The target is a ferritin Dps family protein from Spirochaetales.

Target sequence: MVSIEKRLAKHVSDLAVLFIKLHDYHWHVRGPQFKVLHELTEALYDGVNEQYDAIAERLVQLGGKAPASAAVYARESSISEAGAAFYTADDILSGVIKDFEYLLGEYKVTRKLAADIDDAATDTLFADYIKDLEKQIWMLKAMKA

Starting minibinder: SDDDEEELEELLEEMEEAVEEGDQEKFAKAFVKLLKFFKKNPKSDKAMKKFMKKLKKNFFKKN

Every structure here is modelled, and every effect on binding is a computed judgment of the interface, not a measurement.

Problem: The starting design is the first template. Its methionine 48, in helix 3, rests against the target's Lys35 and Val36. What does swapping methionine 48 to serine do?

Solution: Computed binding drops sharply. Ser48 hydrogen bonds to Lys35 but no longer reaches Val36, suggesting that a small polar group cannot replace the lost bulk.

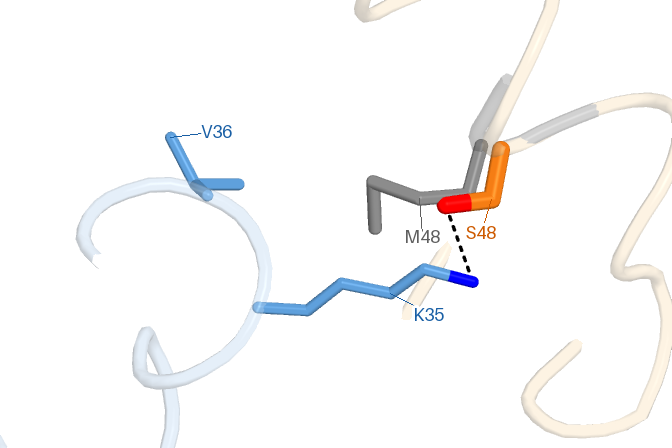
Methionine 48 to serine beside target Lys35 and Val36, with the old side chain gray, the new one orange and target residues blue. Dashes in these pictures mark polar contacts in a single prediction; the text follows the consensus of the predictions, so the two can differ.

Problem: The binder's Gln24, in helix 2, touches target Trp138 and Ala142 and hydrogen bonds to the Trp138 backbone. How does glutamine 24 to methionine fare?

Solution: The calculation disfavors it. Met24 keeps both neighbors without the hydrogen bond, though that loss need not be the cause; a long, flexible chain may simply fit poorly here.

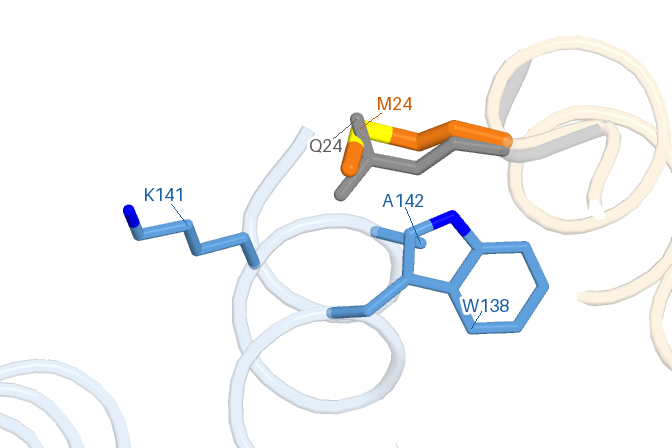
Glutamine 24 to methionine, with target Trp138, Lys141 and Ala142.

Problem: The binder's Phe31, in helix 2, lies against target Met143. What follows from phenylalanine 31 to valine?

Solution: Predicted affinity is far lower, and the binder cannot be placed reliably. Valine is probably too short to fill the ring's space.

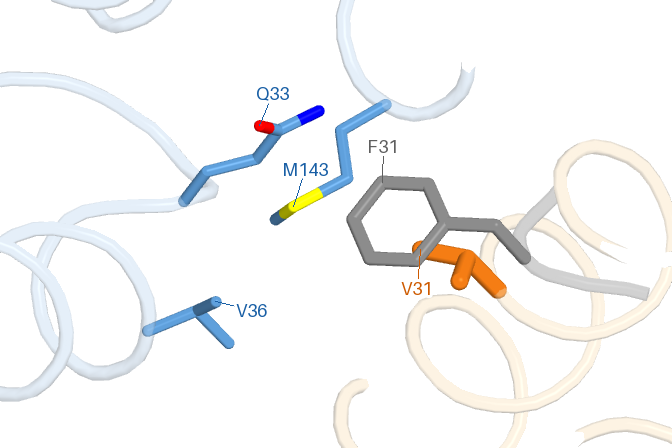
Phenylalanine 31 to valine, with target Gln33, Val36 and Met143.

Problem: At the same contact with target Met143, what about phenylalanine 31 to histidine?

Solution: This too is strongly disfavored by the calculation, and the binding arrangement is uncertain. A smaller, more polar ring seems a poor partner for methionine.

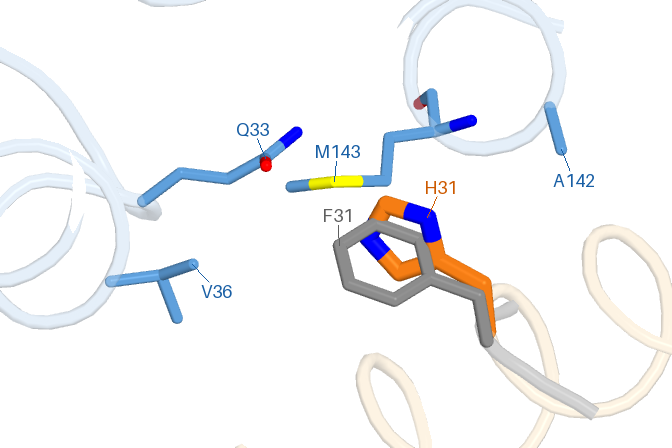
Phenylalanine 31 to histidine, overlaid on the template's pose, with target Gln33, Val36, Ala142 and Met143.

Problem: The binder's Phe27, in helix 2, nestles against target Trp138, Met139 and Ala142. What does phenylalanine 27 to methionine bring?

Solution: The modelled interaction gets much weaker, with no trustworthy placement of the binder. Both side chains are hydrophobic, so the ring's flat, rigid shape probably matters.

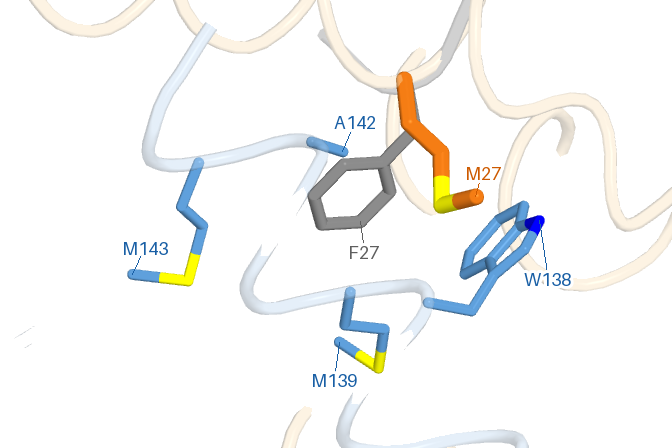
Phenylalanine 27 to methionine, overlaid on the template's pose, with target Trp138, Met139, Ala142 and Met143.

Problem: The binder's Val32, in helix 2, has no lasting contact with the target. What is the effect of valine 32 to lysine?

Solution: Computed binding goes up, and this variant becomes the template. Lys32 hydrogen bonds to the backbone of target Ala145, apparently spanning a gap that valine cannot.

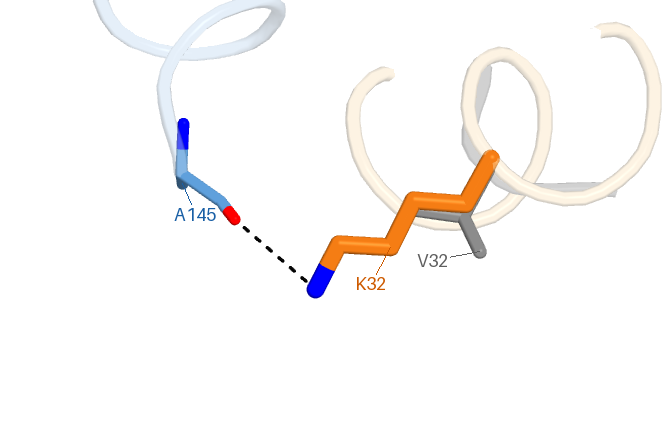
Valine 32 to lysine, with target Ala145.

Problem: This step combines aspartate 23 to serine, phenylalanine 59 to glutamine and lysine 62 to glutamine. In the binder's loops, Asp23 grazes target Trp138 and Lys62 has no steady partner. Phe59, in helix 3, sits among target Leu40, Leu44, Gln136, Met139, Leu140 and Met143, with a backbone hydrogen bond to Gln136. What results?

Solution: The variant is predicted to bind far more weakly. Gln59 retains only Met139, Ser23 still grazes Trp138, and Gln62 brushes target Asp132. The salt bridge from binder Lys56 to target Glu39 also disappears. A polar amide in a hydrophobic pocket is the likeliest cause, but the swaps are not separated.

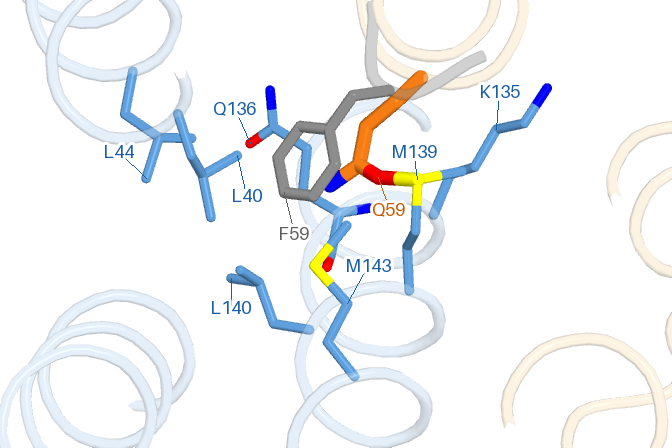
Phenylalanine 59 to glutamine, with target Leu40, Leu44, Gln136, Met139, Leu140 and Met143.

Problem: The template's Gln24 still meets target Trp138 and Ala142. How does glutamine 24 to lysine compare?

Solution: Predicted affinity is lower. Lys24 loses the backbone hydrogen bond and adds a contact with target Lys141, where like charges may repel.

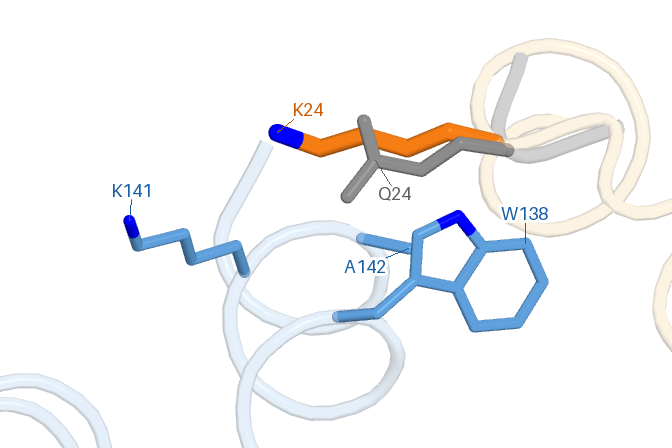
Glutamine 24 to lysine, with target Trp138, Lys141 and Ala142.

Problem: The binder's Lys39, in helix 2, has no steady partner. In helix 3, Asn58 touches target Met139 and makes a backbone hydrogen bond to target Lys135, while Phe59 fills the pocket around Leu40. What do lysine 39 to glutamate, asparagine 58 to leucine and phenylalanine 59 to methionine do together?

Solution: The calculation favors them, and all enter the template. The binder's Glu39 stays clear of the target, and Leu58 keeps the backbone bond. Met59 holds the pocket, though without Leu44 or the hydrogen bond to Gln136. Binder Met48 and Phe51 gain contact with target Val36, and Leu55 with Met143. Helix 3 may settle more snugly, but no single swap can be credited.

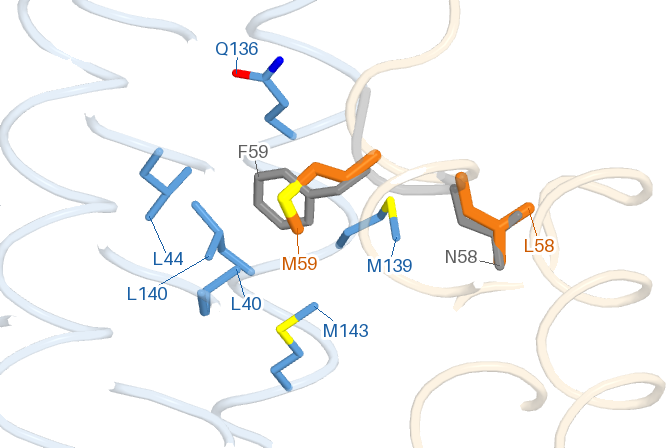
Phenylalanine 59 to methionine and asparagine 58 to leucine, with target Leu40, Leu44, Gln136, Met139, Leu140 and Met143.

Problem: The binder's Lys56, in helix 3, forms a salt bridge with target Glu39 and touches Ala43. What comes of lysine 56 to histidine?

Solution: Computed binding is about the same, and the template stands. His56 only skims Ala43, so the salt bridge appears dispensable.

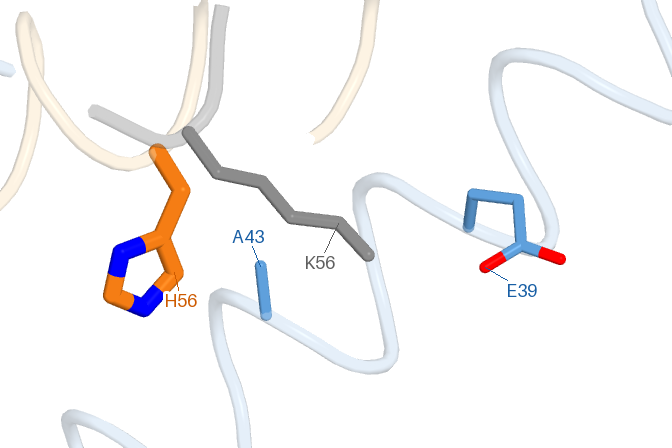
Lysine 56 to histidine, with target Glu39 and Ala43.

Problem: The binder's Met59 contacts target Leu40, Gln136, Met139, Leu140 and Met143. How does methionine 59 to tyrosine fare?

Solution: Predicted affinity falls steeply. Tyr59 regains phenylalanine's contacts, but binder Leu55 loses target Met143 and binder Phe60 loses Gln136. The hydroxyl may be costly to bury, or the ring may crowd its neighbors.

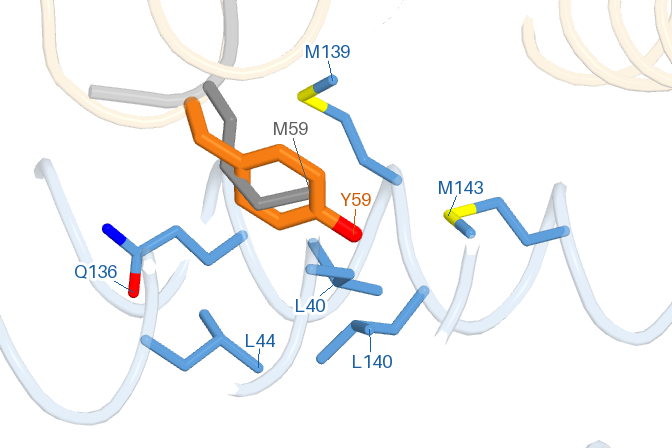
Methionine 59 to tyrosine, with target Leu40, Leu44, Gln136, Met139, Leu140 and Met143.

Problem: What happens to the template with glutamine 24 to alanine, at the position that touches target Ala142 and bonds to the Trp138 backbone?

Solution: The modelled interaction hardly changes, so Gln24 stays. Ala24 touches only Trp138, which binder Phe27 no longer reaches. The hydrogen bond thus seems optional, and methionine and lysine more likely suffered from their own size or charge.

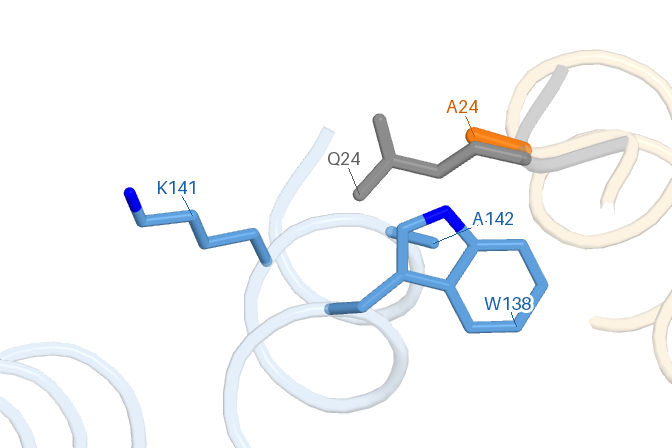
Glutamine 24 to alanine, with target Trp138, Lys141 and Ala142.

Problem: The binder's Phe31 still leans on target Met143. What does phenylalanine 31 to tyrosine do?

Solution: The variant is predicted to bind more tightly and becomes the template. Tyr31 keeps Met143 and hydrogen bonds to target Gln33. Unlike valine or histidine, it preserves the benzene ring, and its hydroxyl probably helps by finding a partner.

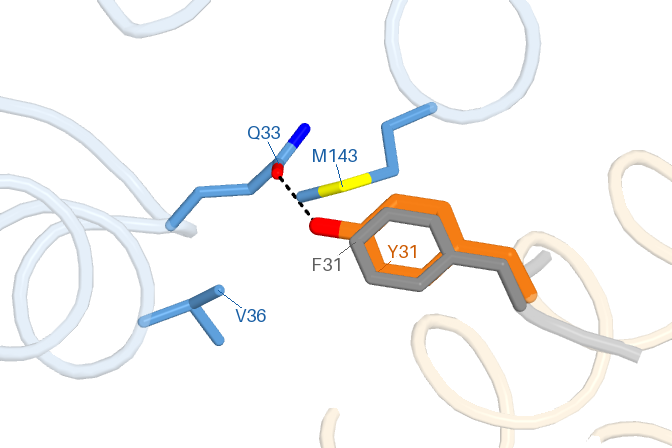
Phenylalanine 31 to tyrosine, with target Gln33, Val36 and Met143.

Problem: The binder's Met48 lies across target Lys35 and Val36. What follows from methionine 48 to histidine?

Solution: Predicted affinity is essentially level, and Met48 remains. His48 keeps both contacts and hydrogen bonds to target Glu39, while binder Phe27 loses target Met143. Set beside serine, this suggests that size matters more here than hydrophobicity.

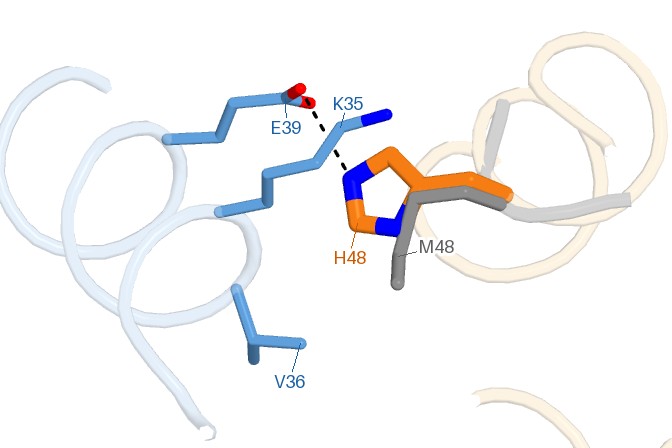
Methionine 48 to histidine, with target Lys35, Val36 and Glu39.

Problem: The binder's Phe60, in helix 3, covers target Ala43, Leu44 and Gln136. What is the effect of phenylalanine 60 to aspartate?

Solution: Computed binding goes far down. Asp60 makes no lasting contact, binder Met59 loses target Leu140, and Tyr31 trades its Gln33 bond for contact with Val36. A short, charged group presumably cannot cover this largely nonpolar patch.

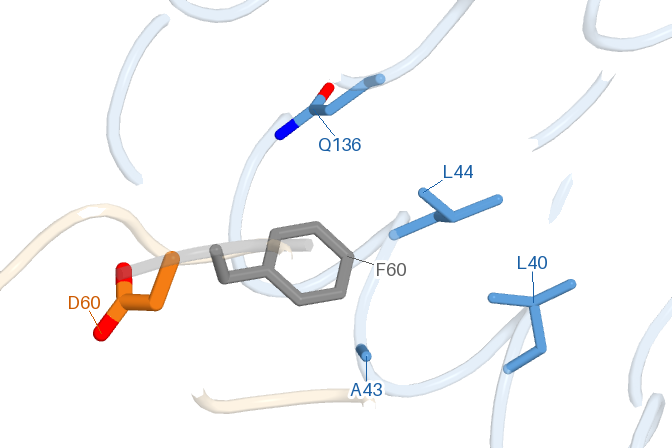
Phenylalanine 60 to aspartate, with target Leu40, Ala43, Leu44 and Gln136.

Problem: The binder's Gln24 bonds to target Trp138, its Asp45 in helix 3 forms a salt bridge with target Lys35, and its loop residue Lys61 grazes target Lys135. What about glutamine 24 to alanine, aspartate 45 to glutamate and lysine 61 to glycine in one step?

Solution: The calculation is about neutral, and the template is unchanged. Ala24 still touches Trp138, while Glu45 and Gly61 have no steady partners. The lost polar contacts seem to matter little.

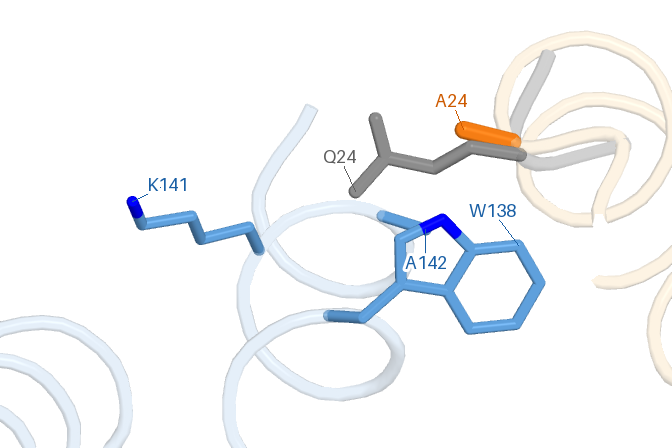
Glutamine 24 to alanine, with target Trp138, Lys141 and Ala142.

Problem: The binder's Tyr31 meets target Gln33 and Met143, Leu55 in helix 3 touches Met143, and Phe60 covers Ala43, Leu44 and Gln136. How do tyrosine 31 to tryptophan, leucine 55 to aspartate and phenylalanine 60 to methionine fare together?

Solution: The modelled interaction gets far weaker. Trp31 touches Val36 and Met143 without the Gln33 bond, Asp55 merely brushes target Glu39, Leu40 and Ala43, and Met60 skims Ala43 and Gly47. Binder Met48 and Met52 lose Val36. Helix 3 seems dislodged, perhaps by the new charge, though any of the swaps could contribute.

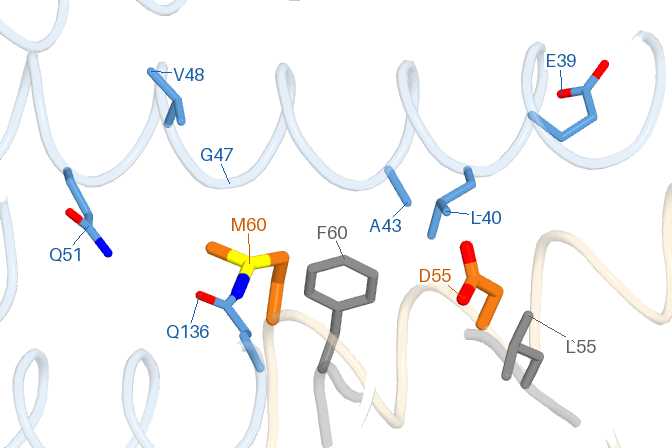
Phenylalanine 60 to methionine and leucine 55 to aspartate, with target Glu39, Leu40, Ala43, Gly47 and Gln136.

Problem: The binder's terminal Asn63 makes glancing contact with target Lys131. What does asparagine 63 to lysine change?

Solution: Computed binding holds roughly steady, so Asn63 stays. Lys63 has no regular partner, suggesting that the tip contributes little.

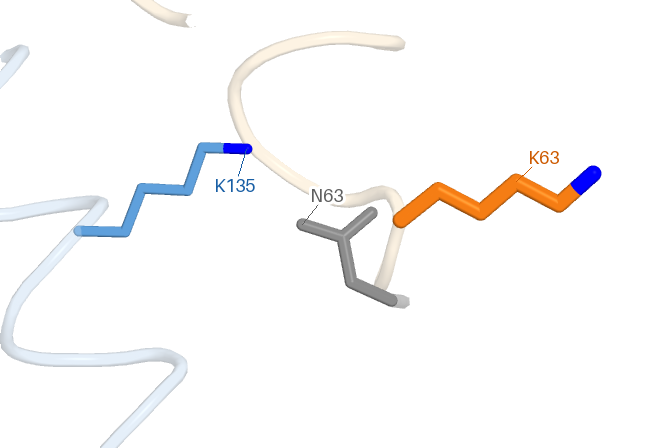
Asparagine 63 to lysine, with target Lys135.

Problem: The binder's Ala28, in helix 2, sits against target Ala142. What results from alanine 28 to phenylalanine?

Solution: The variant is predicted to bind more weakly and is not kept. Phe28 touches Ala142 and Ala145, but binder Lys32 loses its bond to the Ala145 backbone, probably crowded out by the ring.

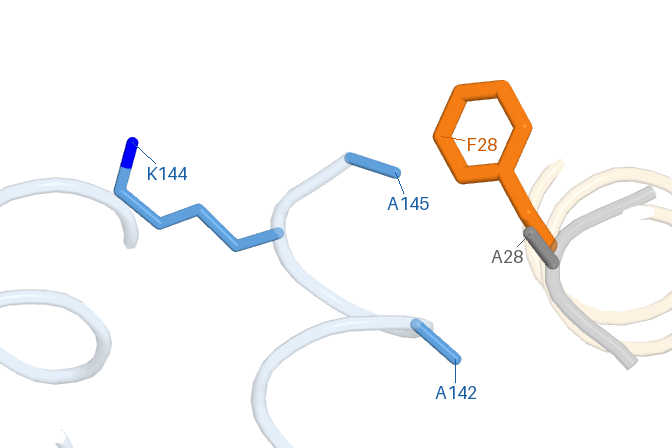
Alanine 28 to phenylalanine, with target Ala142, Lys144 and Ala145.

The best design overall is the template from step 13, carrying Tyr31, Lys32, Glu39, Leu58 and Met59. Its modelled interface is confident, and it is predicted to bind far more tightly than the starting design.

Final sequence: SDDDEEELEELLEEMEEAVEEGDQEKFAKAYKKLLKFFEKNPKSDKAMKKFMKKLKKLMFKKN

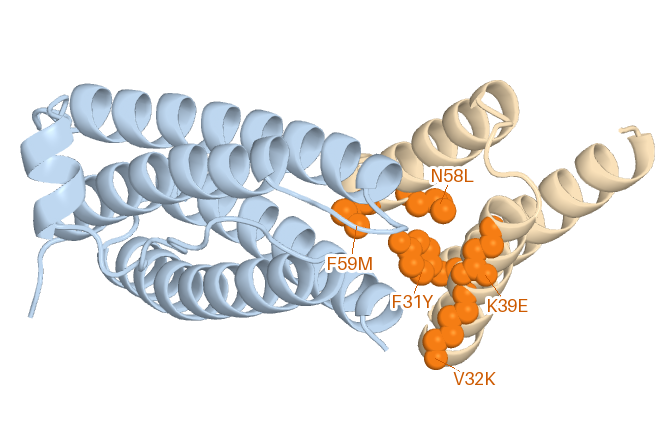
The final complex, with the target pale blue, the binder pale orange and side chains that differ from the start as orange spheres.

The predictions favor a binder whose helices 2 and 3 cover the target's hydrophobic surface. In helix 2, they favor phenylalanine at 27 against target Trp138 and Met139, a small residue at 28, tyrosine at 31 between Met143 and Gln33, and lysine at 32 reaching Ala145. In helix 3, they favor a sizeable side chain at 48 over target Val36, methionine at 59 in the pocket around Leu40 and Leu140, and phenylalanine at 60 over Ala43 and Leu44. Leucines at 55 and 58 fit this picture, although neither is tested alone.

The calculation disfavors smaller side chains at binder positions 27 and 31, serine at 48, tyrosine and probably glutamine at 59, aspartate at 60, methionine or lysine at 24, and bulk at 28. The salt bridges from positions 45 and 56 appear optional, and added hydrogen bonds seem to help only where the hydrophobic fit is preserved.